Student: The target is Radial spoke head 14 homolog, from Percomorphaceae.

Target sequence: PEHPQNQREDSYLILMDPNRAPVAFGRRAVPQLFEQLQVQDPAHKVRALTSLCDLVHDPERLYQTVTGGFLEQLQVQLQDEDDAVRSKTCELLHLVMNHSIGR

Starting minibinder: NEEEDEEEMERLRKEHSEKAREKDEALEESIRYLAAGDPGPEALEELRRLYQKRQRLEIEIVEIGLELWRIAQRAERRRRRRRRRQ

Modelled complex:
């Protein structure tokens, strides 16, 4: 309701998107989002997972996710007690596997 | 080795198909409850059960998919090594 429609200030738009976690620049983007999966709050986890779904469309971010030991963390999240965390984790894993990375 | 990987992939593909079918059947059952009209308390509990069943099956399907993906990664690494050794 407080979202101005007549401008696109990047930081303002990022702060007003409740479905996504803020994304760090550069190589910290993927690791920082995986650090956020350590919090107890399911809503924060879902927002971080949603941002990761956006990022893995970029081949460098996908490679980082696959090679950084993060897939094992996602497997743990499949057992999370929160229904939405489990569902979004499934979505992210489908995206990762569909990109057929063999490197 | 390659023969063991192919056997495991075939087993996993069959299990994947079986679970996908089971998930689809659970969805169809949910749709039948909803099509029957305004559900009472027992029908609502059954809809919740079917939703939870579908979610568990989706997790199992994703885990099988990940295992298939890991086997495919090993096969690709073997092919790259063979090409480099010529």

All structures here are computed, and every statement about binding rests on a prediction rather than a measurement.

What happens when the binder's Trp69 goes to Phe?

Tutor: The substitution is predicted to be neutral. On the binder's second helix, Trp69 lies against the target's Val66, Leu71, Met97 and Ile101. Phe trades Ile101 for Ser100 and keeps the rest, so a smaller ring seems adequate for this hydrophobic patch. The starting design stays.

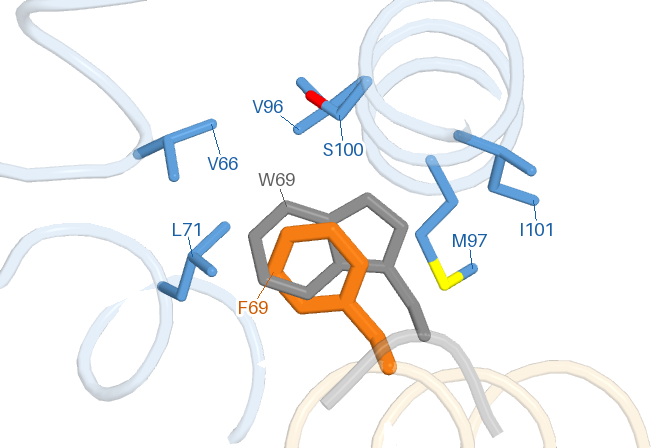
Trp69 to Phe near target Val66, Leu71 and Met97, with the old side chain gray, the new one orange and target residues blue. Dashes in these pictures mark polar contacts in a single prediction; a bond that most other predictions lack is treated as absent in the text.

Student: What about Ile61 to Val with Gln73 to Asn, on that same helix?

Tutor: Computed binding goes up, making this the best design so far. Position 61 has no steady target contact either way. Gln73 hydrogen-bonds to the backbone of target Ile101, which the shorter Asn only grazes. Binder Gln55 and Ile59 also lose packing, so the contacts don't explain the gain.

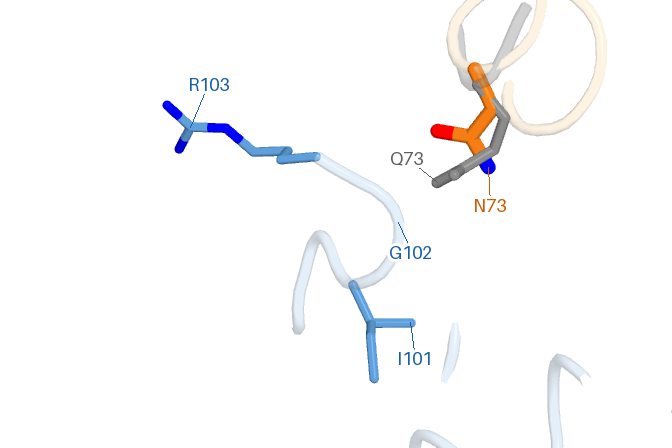
Gln73 to Asn beside target Ile101, Gly102 and Arg103.

Student: Building on that, how do Glu58 to Arg and Arg70 to Lys fare?

Tutor: They are predicted to diminish binding sharply, and the mutant cannot be placed reliably. Glu58 rests on target Cys90 and hydrogen-bonds to His94, while Arg70 forms a salt bridge with target Glu72 and a hydrogen bond to Gln75. Reversing the charge at 58 or losing Arg's forked tip could each be costly.

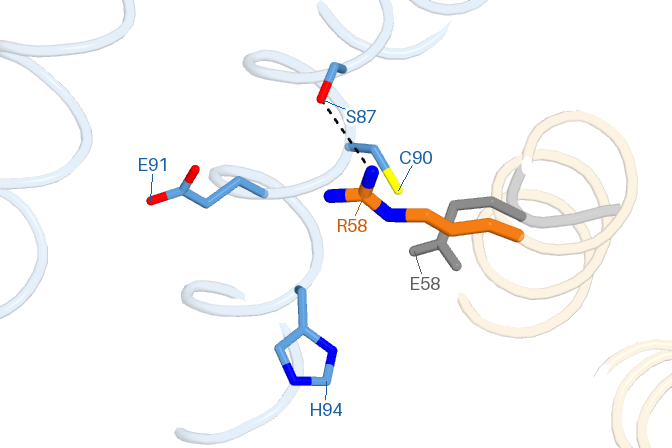
Glu58 to Arg near target Cys90, Glu91 and His94.

Student: And the binder's Tyr51 to Asn with Val62 to Gln?

Tutor: This pair is predicted to be strongly deleterious, leaving no trustworthy complex. Tyr51 contacts and hydrogen-bonds to target Asp83, which Asn may be too short to reach. Val62, at the middle of the interface, nestles against target Cys90, Leu93 and His94, where a longer, polar Gln may fit poorly.

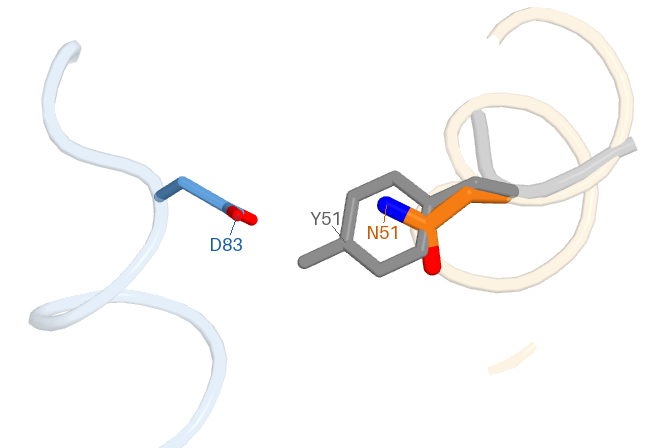
Tyr51 to Asn near target Asp83, with the mutant overlaid on the earlier design's pose.

Student: What does Ile59 to Val do by itself?

Tutor: It is predicted to boost binding and is carried forward. Both side chains touch target Arg86, but binder Val62, a helical turn away, now also reaches target Leu78. Trimming one carbon may let the helix settle more closely.

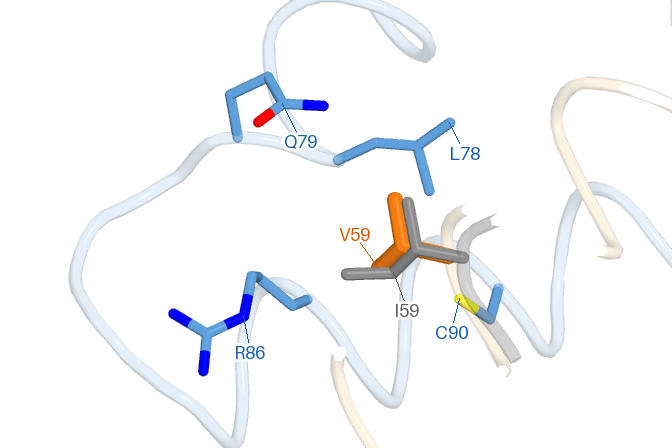
Ile59 to Val among target Leu78, Gln79, Arg86 and Cys90.

Student: Suppose Gln52 goes to Lys and Trp69 to Phe.

Tutor: Computed binding goes down. Gln52, earlier in the second helix, has no steady target contact here, whereas Lys forms a salt bridge with target Asp83. Phe69 keeps Trp's partners and adds target Ser100. Those contacts don't account for the drop, so a new salt bridge is no guarantee of improvement.

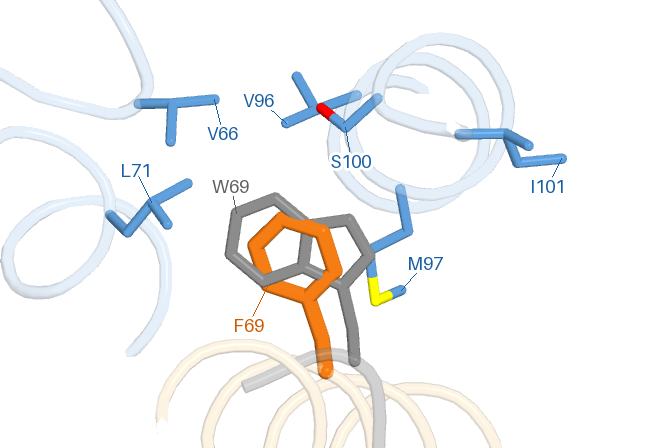
Trp69 to Phe near target Val66, Leu71, Met97 and Ser100.

Student: What if Trp69 to Phe accompanies Glu58 to Leu?

Tutor: A large loss of binding is predicted. Leu58 still touches target Cys90 but cannot hydrogen-bond to His94, and binder Val62 loses that histidine too. Phe69 sits as in the previous mutant. Disrupted contact with His94 is a plausible cause, though the Leu is not tested alone.

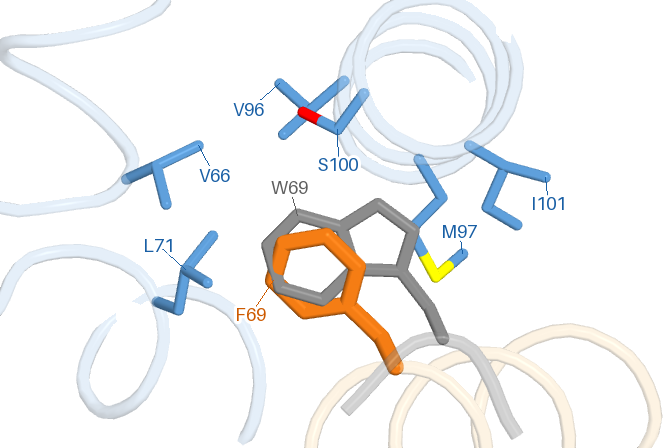
Trp69 to Phe beside target Leu71, Met97 and Ser100.

Student: And Glu63 to Tyr with Trp69 to Phe?

Tutor: Computed binding falls steeply. Glu63 touches target Leu78 and hydrogen-bonds to Gln79. Tyr keeps Leu78 but switches to target Gln75, lying against it and hydrogen-bonding to it. Phe69 again adds target Ser100, and binder Leu66 gains target Leu93. Nothing in these contacts clearly explains so large a fall.

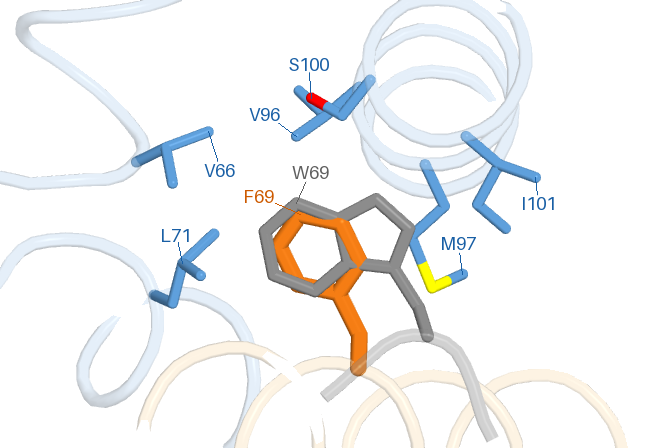
Trp69 to Phe with target Val66, Leu71 and Met97.

Student: How does the binder's Leu66 to Tyr turn out?

Tutor: It is predicted to be highly deleterious, with no dependable binding arrangement. Leu66 fits against target Gln75 and Met97, in the central stretch of the binding helix. As the only substitution, Tyr is responsible, probably because its rigid ring and hydroxyl don't suit a space that holds Leu.

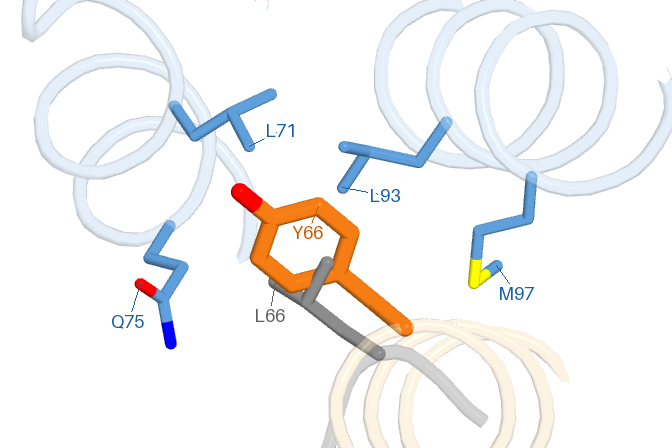
Leu66 to Tyr near target Gln75, Leu93 and Met97, with the mutant overlaid on the earlier design's pose.

Student: What about Glu63 to Gly and Gly65 to Pro?

Tutor: Computed binding drops heavily, and the binder's position becomes uncertain. Gly removes the side chain that meets target Leu78 and Gln79. Gly65 only brushes target Met97, but proline lacks the backbone hydrogen needed within a helix. Either substitution could destabilize the binding helix.

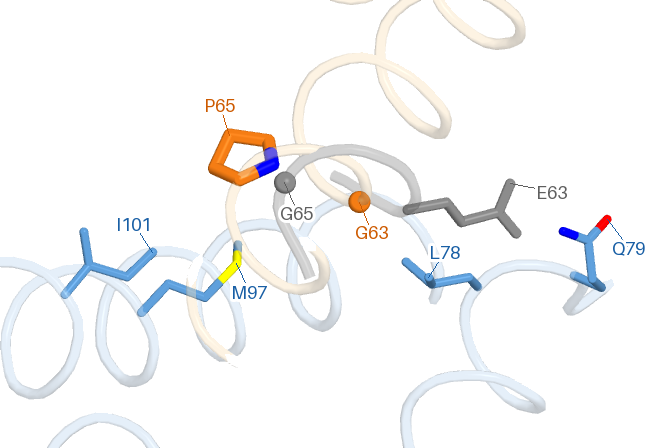
Glu63 to Gly and Gly65 to Pro near target Leu78, Gln79 and Met97, overlaid on the earlier design's pose.

Student: And Val62 to Ile together with Leu66 to Tyr?

Tutor: The pair is predicted to diminish binding greatly, again without a reliable complex. Val62 is surrounded by target Leu78, Cys90, Leu93 and His94, and Leu66 meets target Gln75 and Met97. Both replacements add bulk, but Tyr66 alone is already damaging in the predictions, so this says little about Ile.

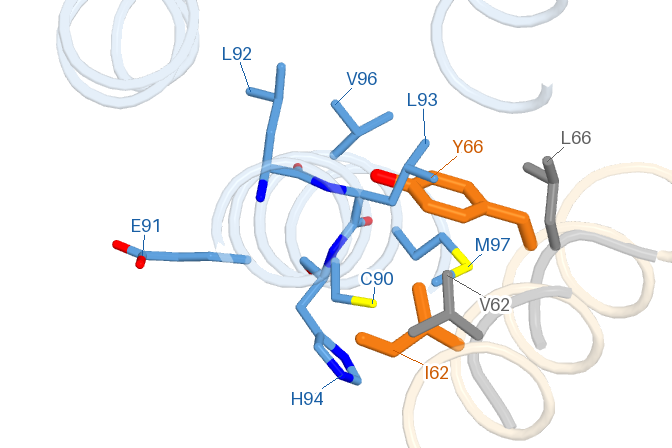
Val62 to Ile and Leu66 to Tyr near target Cys90, Leu93, His94 and Met97, overlaid on the earlier design's pose.

Student: What if Val62 to Ile comes with Glu63 to Asp?

Tutor: Computed binding again goes far down, with no convincing placement. Ile may crowd the target pocket around Val62. Asp keeps Glu's charge but is shorter and less suited to helices, and may miss target Leu78 and Gln79. Their effects can't be separated.

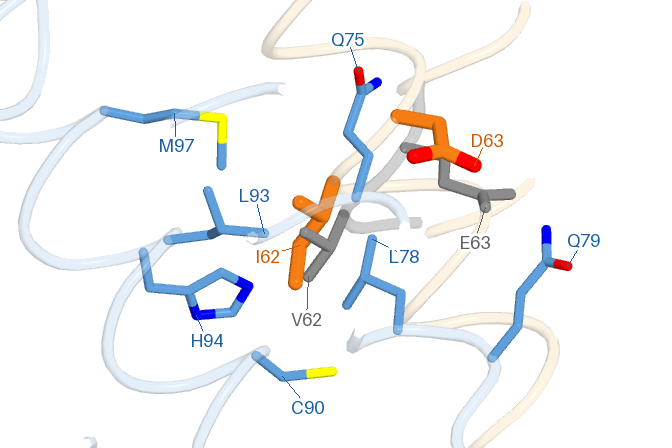
Val62 to Ile and Glu63 to Asp near target Leu78, Gln79, Cys90 and His94.

Student: How about Gly65 to Tyr with Trp69 to Ile?

Tutor: That combination is predicted to be deleterious. Tyr65 lies against target His94 and Met97, where Gly hardly reaches, while Ile69 keeps target Leu71 and Met97 but loses target Val66. The binder shifts: its Leu66 trades target Met97 for Leu71 and Leu93, and its Arg70 loses the salt bridge to target Glu72. The new contacts apparently don't compensate.

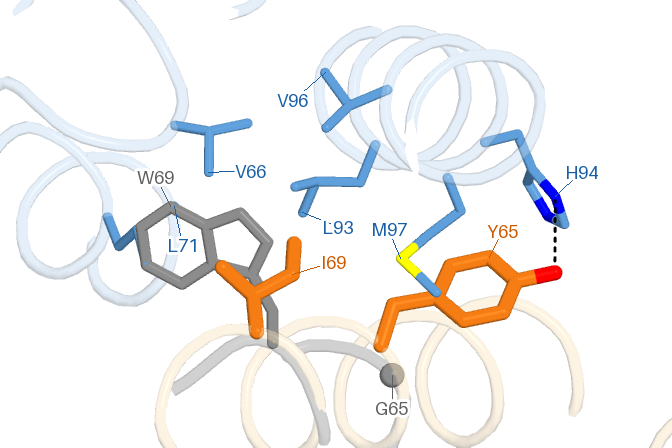
Trp69 to Ile and Gly65 to Tyr near target Leu71, His94 and Met97, with the old binder overlaid on the new pose.

Student: What do Gln55 to Leu and Trp69 to Phe give?

Tutor: They are predicted to be beneficial, and both enter the best design so far. Gln55 touches target Asp83 and hydrogen-bonds to Arg86 and Ser87. Leu gives up those bonds and nestles against the same residues, whose carbon atoms can accommodate a nonpolar neighbor. Phe69 adds target Ser100, and binder Val59 gains target Cys90. Phe69 alone is predicted to be neutral in the starting design, but Leu55 is never isolated, so the gain belongs to the pair.

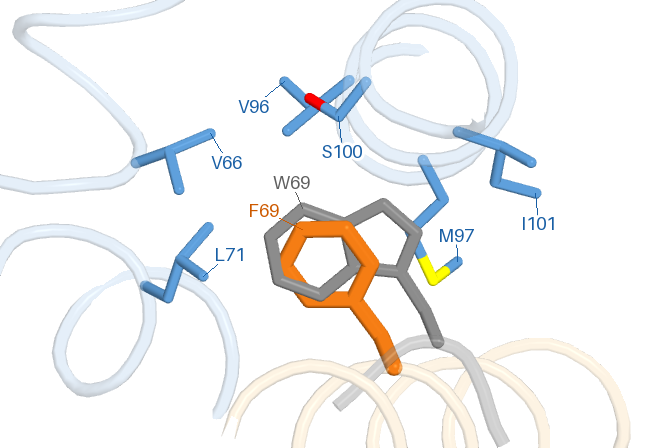
Trp69 to Phe against target Val66, Leu71, Met97 and Ser100.

Student: From there, what about Asp24 to Asn and Arg70 to Met?

Tutor: Computed binding goes down. Position 24, in the binder's first helix, has no steady target contact before or after. Uncharged Met70 merely skims target Glu72 and Gln75, giving up Arg's salt bridge and hydrogen bond. That is the likelier cause, although Asn24 could act indirectly.

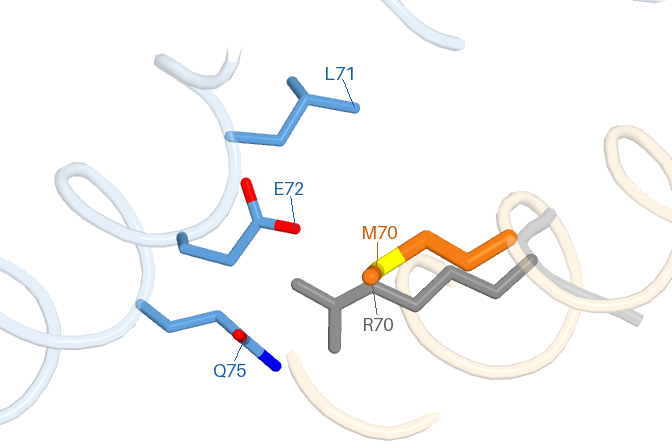
Arg70 to Met near target Leu71, Glu72 and Gln75.

Student: And Glu63 to Leu alone?

Tutor: Computed binding is essentially unchanged, so Glu stays. Its hydrogen bond to target Gln79 gives way to Leu's packing against target Gln75 and Leu78. The exchange seems roughly even, suggesting that this hydrogen bond is replaceable.

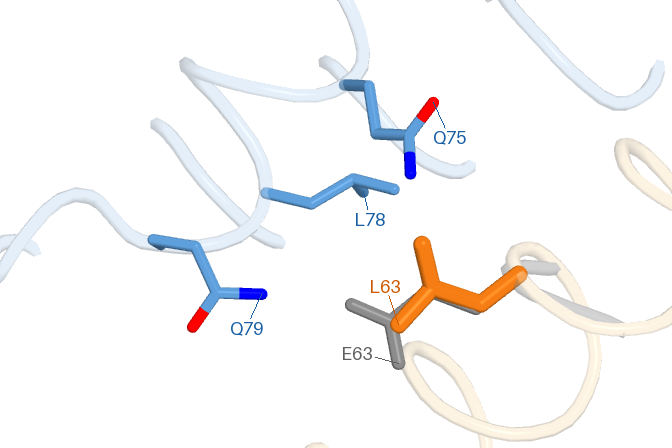
Glu63 to Leu beside target Gln75, Leu78 and Gln79.

Student: What happens with Val62 to Leu and Arg70 to Pro?

Tutor: They are predicted to be severely deleterious, and no reliable complex emerges. Leu may overfill Val62's site among target Leu78, Cys90, Leu93 and His94. Pro cannot make Arg70's bonds to target Glu72 and Gln75, and may kink the helix. Either could suffice.

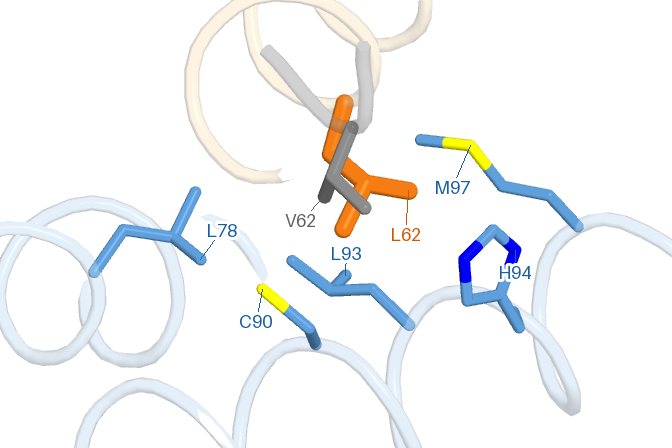
Val62 to Leu among target Leu78, Cys90, Leu93 and His94.

Student: And Gln52 to Tyr with Gly65 to Met?

Tutor: The pair is predicted to be neutral and is not kept. In this design Gln52 hydrogen-bonds to target Asp83, and Tyr preserves that while adding packing. Met65 reaches target His94 and Met97, which Gly scarcely approaches, but binder Arg70 loses its salt bridge to target Glu72. Gains and losses may cancel.

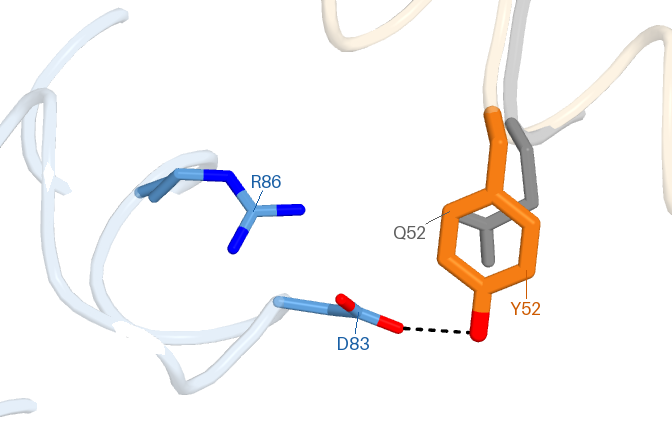
Gln52 to Tyr near target Asp83 and Arg86.

Student: Which design is best overall?

Tutor: The one carrying Gln55 to Leu, Ile59 to Val, Ile61 to Val, Trp69 to Phe and Gln73 to Asn. It is predicted to bind far better than the start, with a confidently modelled interface.

Final sequence: NEEEDEEEMERLRKEHSEKAREKDEALEESIRYLAAGDPGPEALEELRRLYQKRLRLEVEVVEIGLELFRIANRAERRRRRRRRRQ

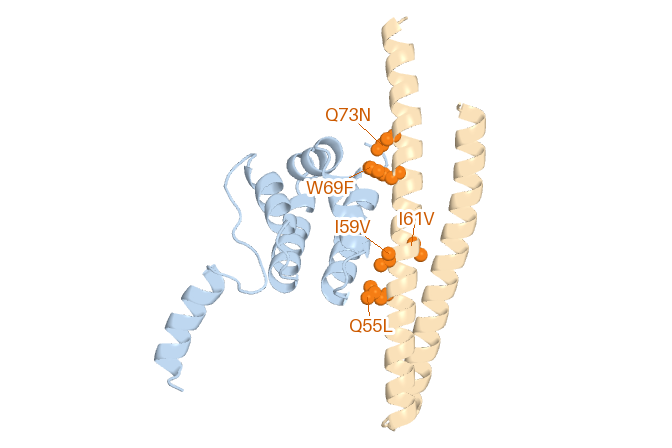
The final complex, with the target pale blue, the binder pale orange and side chains that differ from the start as orange spheres.

Student: What does this target want from a binder?

Tutor: The predictions favor an unbroken helix with modestly sized nonpolar side chains along its contact face. On the binder, that means Leu55 against target Asp83, Arg86 and Ser87, Val59 against target Arg86 and Cys90, Val62 in the pocket of target Leu78, Cys90, Leu93 and His94, and Leu66 against target Gln75 and Met97. An aromatic at 69, Phe or Trp, covers target Val66, Leu71 and Met97.

Around that core, they favor polar partners: binder Glu58 for target His94, and binder Arg70 for target Glu72 and Gln75. Binder position 52 can hydrogen-bond to target Asp83, and 63 accepts Glu or Leu.

The clearest thing to avoid is Tyr at binder position 66. Larger residues at 62, replacements for Glu58 or Arg70, and prolines within the helix also look unfavorable, though that evidence comes only from paired substitutions. Extra contacts by themselves do not reliably raise predicted binding.